Side-chain chemistry at a minibinder interface

A surface made mostly of loops poses a mixed chemical problem: its rings and nonpolar side chains invite burial, while its charges and exposed backbone need water or polar partners. This site, on a carbohydrate-binding domain-containing protein from Lacibacter, presented both kinds of group to a helical, 75-residue binder.

Target sequence: MQELRIPYCAVSGELRAAKQLLLAANDFALEQQPWPAYKTDTAVRFSIAHNNEAVFILYRVKEKHVRHVATEVNGAVWEDSCVEFFIAFDEGGYYNCEFNCIGTALIGYGAGRTNRELLPADVVGTVKYDVAMQKEGADYAWELLLQIPAKVFIKHPVTSLSNTAVKVNFYKCGDLLPEPHFISWKNIQTSDPDFHQPAFFGKAVFE

Starting binder: MTKEEIFLEAFKRRLKKYNEAMKEGDLEEAEFWARLIAVLYLYIKSEEPKPEKLKKIEERAKEFLKEVGMDKKVE

The two are predicted to dock like this:
């Protein structure tokens, strides 16, 4: 299993300026559709970096339909056009960071699918984002650029990201889209769709 | 297995899990399984052309979603 190396990038100033630094650093695809009954032509790519104090992620999505009904922090973003970043700093649990295509954020913490705690709205609200969306023929192309402060991870004493080993996965879904689908970076082997699968996370390190 | 058989098995399994969760009073678990039935319904609803076996599963899922108050969400 190949380790994802999350490079350091000296991001400063406006978040929007980070896009080109991220694209220059890396560009990965979500290539796994673990539940083939929900096959989709939706294409998702991501770029990721950090500046020691925050994680920066750029998602680039092309899909047939978009949905963005959730507008409240910790709202039901998984029902919308939604991209996700799950991260575990240890074996005690993981954060599920979920964002719809207008940047509405939900972040929780727990050891498994049930009995999860939503993070306080003021903590989740420190995430910064920039969005862009356009029609491309029959599809929509949208981008979500995220700045997730390390201080969001309140269950852990994270003072510096550099040299931190983690387990992660990246997802795309949309439970109430006309054509629901489930796409992941690392594959999942379960009978029913369920992204809450820390056993299938991939290894990563913040450089 | 055929696509129709996969969706039928998934529907039956999710309904069973939903009913078990409700019997135990575990509303969070019940909601998860109901959501997966909604996902299955929406996917089948979008299929064209739609085989008769899938149409029957769609009707059963729609009835379930109406019964549990999720029908407006999947319109």
């Amino acid at each position: 299993m190949q380790e994802l190396r999350i490079p350091y990038c000296a991001v400063s100033g406006e978040l929007r300026a980070a896009k080109q630094l991220l694209l220059a650093a890396n560009d990965f695809a979500l290539e796994q559709q673990p539940w083939p009954a929900y096959k989709t032509d939706t294409a998702v790519r991501f770029s990721i970096a950090h500046n020691n104090e925050a994680v920066f992620i750029l998602y680039r999505v092309k899909e047939k339909h978009v949905r963005h009904v959730a507008t409240e922090v910790n709202g039901a973003v998984w029902e919308d056009s939604c991209v996700e970043f799950f991260i575990a700093f240890d074996e005690g649990g993981y954060y599920n960071c979920e964002f719809n295509c207008i940047g509405t954020a939900l972040i929780g913490y727990g050891a498994g699918r049930t009995n999860r705690e939503l993070l306080p709205a003021d903590v989740v609200g420190t995430v910064k984002y920039d969005v862009a969306m356009q029609k491309e023929g029959a599809d929509y192309a949208w981008e979500l650029l995220l700045q997730i402060p390390a201080k969001v991870f309140i269950k852990h004493p994270v003072t510096s990201l550099s040299n931190t080993a983690v387990k992660v996965n990246f997802y795309k879904c949309g439970d109430l889209l006309p054509e629901p689908h489930f796409i992941s970076w690392k594959n999942i082997q379960t009978s029913d769709p369920d992204f809450h699968q820390p056993a299938f996370f991939g290894k990563a390190v913040f450089e | 297995m055929t696509k129709e058989e996969i969706f039928l098995e998934a529907f039956k399994r999710r309904l069973k899990k939903y009913n078990e969760a409700m019997k135990e009073g575990d509303l969070e678990e019940a909601e998860f399984w109901a959501r997966l039935i909604a996902v299955l319904y929406l996917y089948i609803k979008s299929e064209e052309p739609k085989p008769e076996k899938l149409k029957k599963i769609e009707e059963r899922a729609k009835e379930f979603l109406k019964e549990v108050g999720m029908d407006k969400k999947v319109e």

All structures and outcomes here were computed, and no affinity was measured. Each trial made substitutions in the binder and was compared with the parent, the best design up to that point.

1. V39A+L40Y altered neighbors in the binder's second helix. Val39 had nestled among the target's Tyr38, Asp175, Pro180 and Phe182, while Leu40 only grazed Tyr38. Against the parent, the predicted advantage lay with the parent. Tyr40 leaned on Tyr38, but Ala39 reached only Pro180. Underfilling that hollow was a plausible cost, although the two substitutions were not separated.

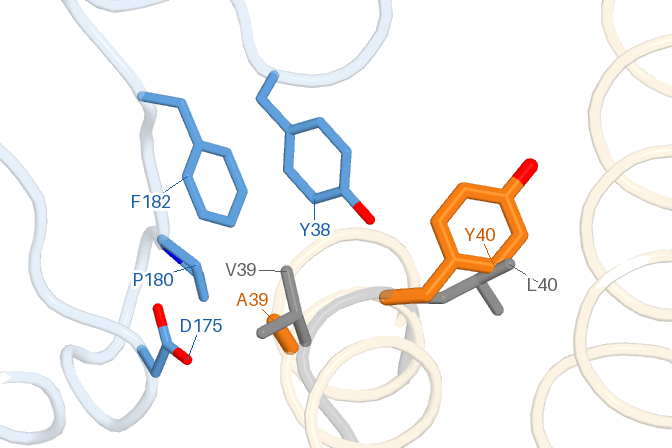
V39A+L40Y near the target's Tyr38, Asp175, Pro180 and Phe182, with old side chains gray, new ones orange and target residues blue. These views use one predicted model apiece and draw its polar contacts as dashes; the discussion ignores those that don't recur across predictions.

2. E29W replaced the second-helix glutamate that formed a salt bridge with the target's Arg113. This variant was predicted to bind far worse. It could not be placed reliably on the target, so its contacts were unknown. Losing the negative partner for Arg113 was a likely cause.

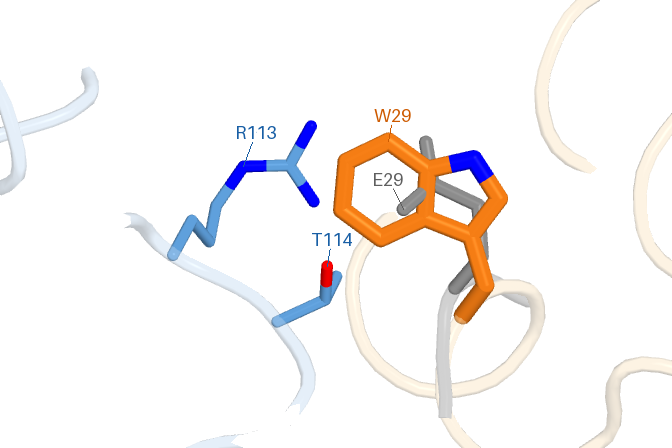
E29W laid onto the parent's pose, beside the target's Arg113 and Thr114.

3. F7A+V39N changed both the first-helix Phe7, which rested against the target's Ala37 and Tyr38, and Val39 in its hollow. The pair seemed to hurt predicted binding badly. Ala7 made no lasting contact, while Asn39 touched Tyr38 and hydrogen-bonded to the backbone of the target's Asp175. Both positions gave up nonpolar contact, so this trial alone could not divide the blame.

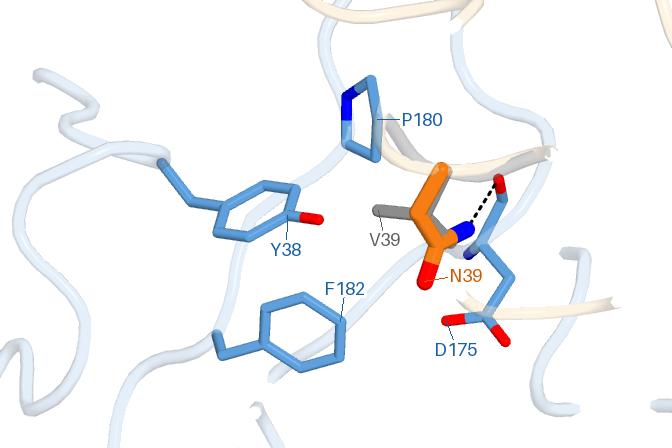
V39N among the target's Tyr38, Asp175, Pro180 and Phe182.

4. E29Q exchanged the glutamate paired with the target's Arg113 for a neutral amide of similar size. Computed binding came out far weaker than for the parent. Gln29 hydrogen-bonded to Arg113 and touched the target's Thr114, but the binder shifted. Since tryptophan had also fared badly here, the charge itself probably mattered.

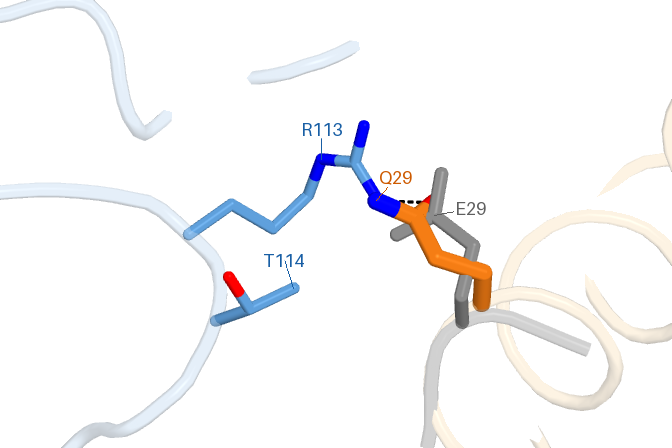
E29Q beside the target's Arg113 and Thr114.

5. R35I replaced a second-helix arginine that lay against the target's Trp78. The predicted effect was weaker binding. Ile35 met the target's Asp175 instead. A short, branched hydrocarbon presumably could neither match arginine's reach toward the indole ring nor complement the nearby acid.

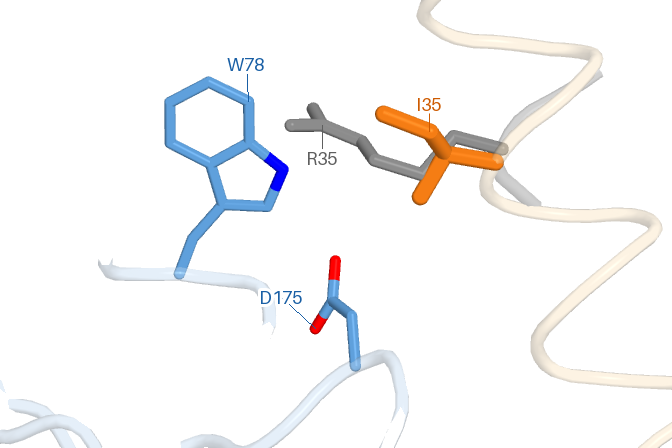
R35I with the target's Trp78 and Asp175.

6. V39N alone placed an amide where valine had met the target's Tyr38, Asp175, Pro180 and Phe182. The modelled affinity fell sharply. Asn39 kept Tyr38 and Pro180 and hydrogen-bonded to the Asp175 backbone, but lost Phe182. This substitution thus sufficed for a large loss without F7A. The hollow apparently needed nonpolar bulk, and one hydrogen bond did not repay the cost of removing water from an amide.

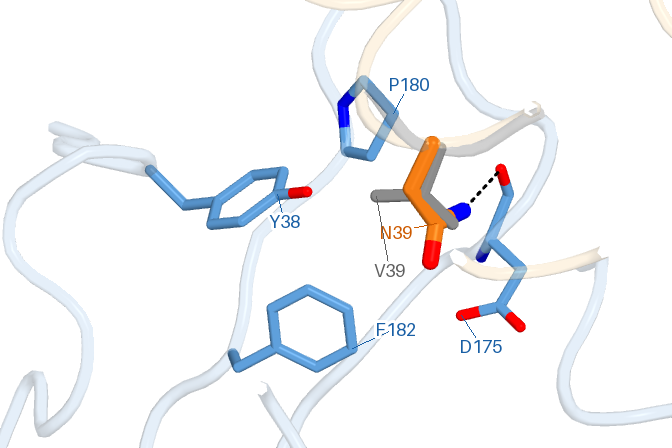
V39N with the target's Tyr38, Asp175, Pro180 and Phe182.

7. L36I swapped the second-helix leucine touching the target's Pro193 for its isomer. The computed comparison favored the parent. Ile36 still touched Pro193, so the contacts did not explain the loss. Branching closer to the backbone may have suited the helix or the local fit less well.

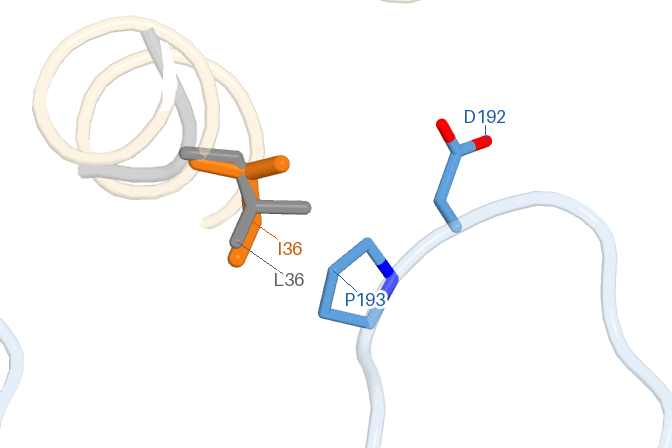
L36I near the target's Asp192 and Pro193.

8. S46G removed a small side chain, late in the second helix, that only brushed the target's Pro178 and Glu179. The variant was expected to bind much worse. No dependable binding arrangement emerged. Such faint contacts hardly accounted for the result, but glycine's flexibility may have loosened the helix.

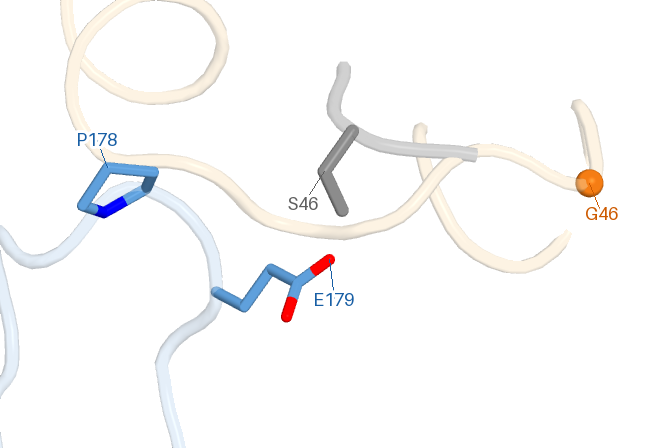
S46G laid onto the parent's pose, near the target's Pro178 and Glu179.

9. A38M+L42V changed binder positions one turn apart in the second helix. Ala38 had no regular target partner, whereas Leu42 touched the target's Leu176 and Pro180. The pair seemed to help predicted binding, and the variant became the parent. Met38 took over Leu176, Val42 kept Pro180, and the binder's Ser46 gained a hydrogen bond to the target's Pro178 backbone. Redistributing nonpolar bulk may have seated the helix better, but neither substitution could be credited alone.

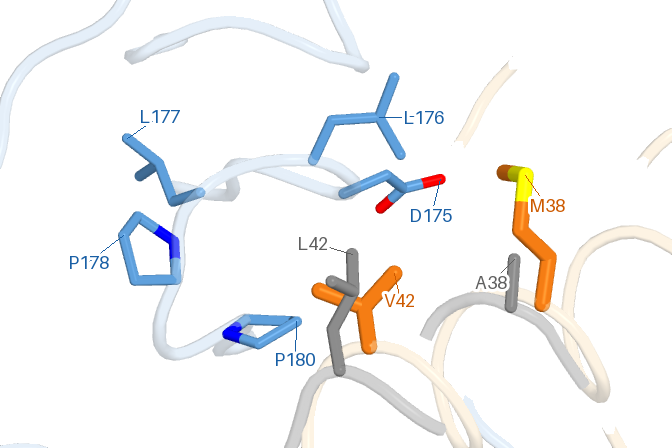
A38M+L42V beside the target's Asp175, Leu176, Leu177, Pro178 and Pro180.

10. F32L removed the second-helix ring that touched the target's Arg113 and Asp194. Predicted binding came out weaker than for the parent. Leu32 kept Arg113 but no longer reached Asp194. A broad aromatic face probably spanned these residues better, and such rings can also attract arginine's positive charge.

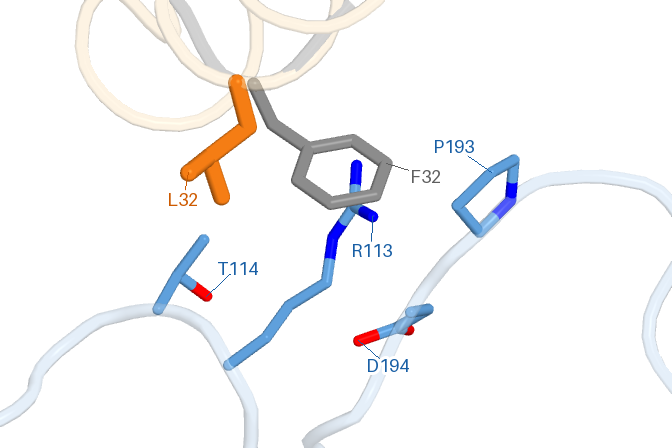
F32L with the target's Arg113, Thr114, Pro193 and Asp194.

11. R35E reversed the charge of the binder residue lying against the target's Trp78. The computed effect was a large weakening of binding. Glu35 scarcely reached the ring. Taken with R35I, this suggested that a long cation suited this acid-rich neighborhood, where an added carboxylate could be repelled.

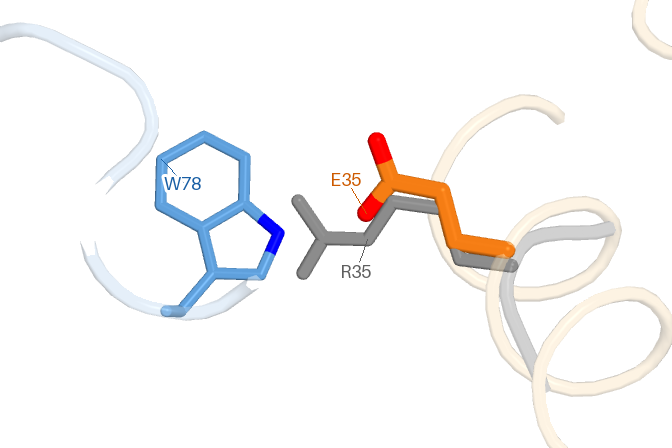
R35E beside the target's Trp78.

12. Y43R replaced a second-helix tyrosine that, in the current parent, touched the target's Tyr38 and Pro180. The predicted affinity rose, and the substitution was carried forward. Arg43 kept Tyr38 and hydrogen-bonded to the target's Ala37 backbone, as Tyr43 had in the starting design. Added positive charge may have suited the acidic site. The binder's Arg35 meanwhile left Trp78, suggesting that this particular contact was dispensable.

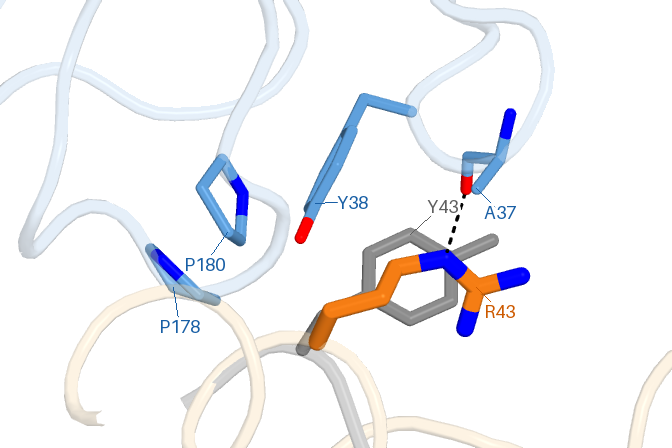
Y43R near the target's Ala37, Tyr38, Pro178 and Pro180.

13. V42Q lengthened the binder side chain touching the target's Pro180 and made it polar. The predicted comparison was a tie, so the parent stayed. Gln42 touched the target's Leu176 and Pro180 and hydrogen-bonded to the backbone of Leu176 and Leu177, while the binder's Arg35 regained Trp78. The new bonds perhaps only replaced those the groups would have made with water.

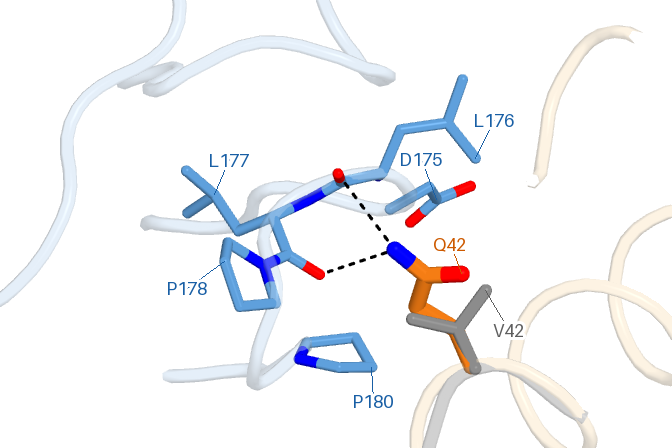
V42Q beside the target's Asp175, Leu176, Leu177, Pro178 and Pro180.

14. F7V shortened the first-helix residue that now touched only the target's Ala37. This variant was predicted to bind worse. Val7 made no persistent contact, although the binder's Arg35 again met Trp78. Like alanine earlier, valine was probably too short to reach the loop.

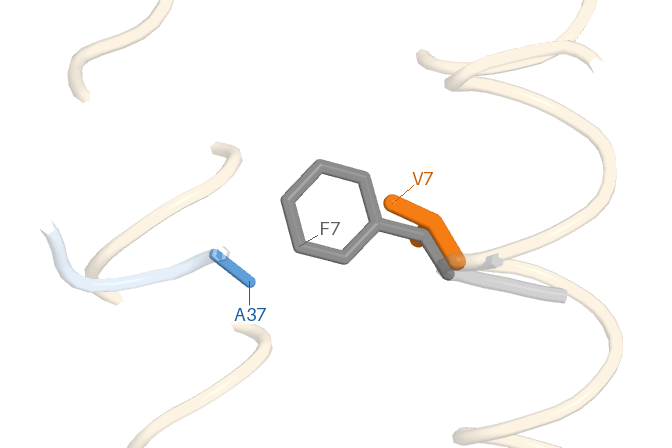
F7V near the target's Ala37.

15. R14Y replaced a first-helix arginine that hydrogen-bonded to the target's Tyr38 and formed a salt bridge with its Asp192. The change seemed to help modelled binding and was kept. Tyr14 preserved the hydrogen bond and lay against the target's Asp192 and Pro193. The binder's Ile6, Arg35 and Leu40 gained contacts with the target's Ala37, Trp78 and Tyr38, respectively, while Arg43 lost its backbone hydrogen bond. The ring probably added useful packing, and the salt bridge may have been expendable because the binder's Arg13 also paired with Asp192.

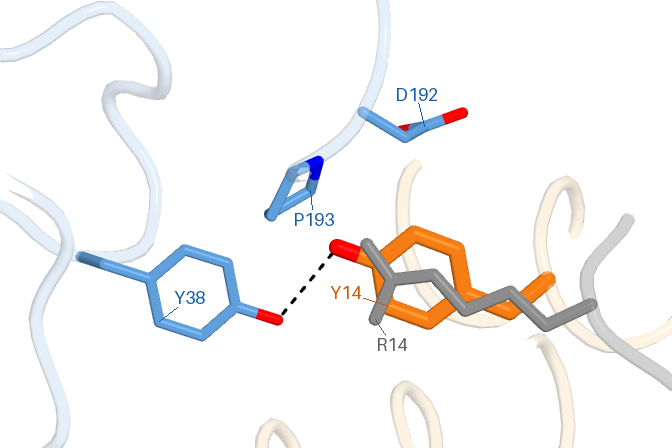
R14Y with the target's Tyr38, Asp192 and Pro193.

The best design carried R14Y+A38M+L42V+Y43R. It was predicted to bind far better than the starting design, with a confidently modelled interface.

Final binder: MTKEEIFLEAFKRYLKKYNEAMKEGDLEEAEFWARLIMVLYVRIKSEEPKPEKLKKIEERAKEFLKEVGMDKKVE

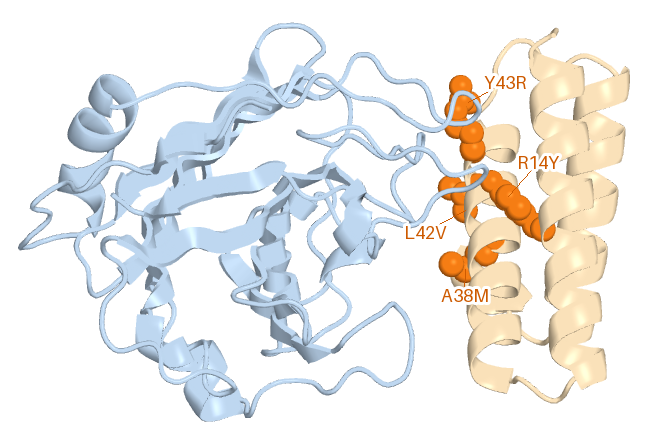
The final complex, with the target pale blue, the binder pale orange and side chains differing from the start as orange spheres.

For this target, the predictions favored nonpolar side chains of the right shape on the binder: Val39 among the target's Tyr38, Pro180 and Phe182, Leu36 against Pro193, and the Met38 and Val42 pair over Leu176 and Pro180. Glutamine served equally at position 42. They favored aromatic rings at binder positions 7, 14 and 32, facing the target's Ala37, Tyr38 and Arg113, respectively.

Among charges, they favored the binder's Glu29 opposite the target's Arg113, and arginine at binder positions 35 and 43. Salt bridges from the binder's Arg13 to the target's Asp192, and Lys73 to Glu79, were present but untested. The changes to avoid, on these predictions, were neutralizing position 29, placing an acid or a short hydrocarbon at 35, an amide at 39 or glycine at 46, and shrinking the rings at 7 and 32.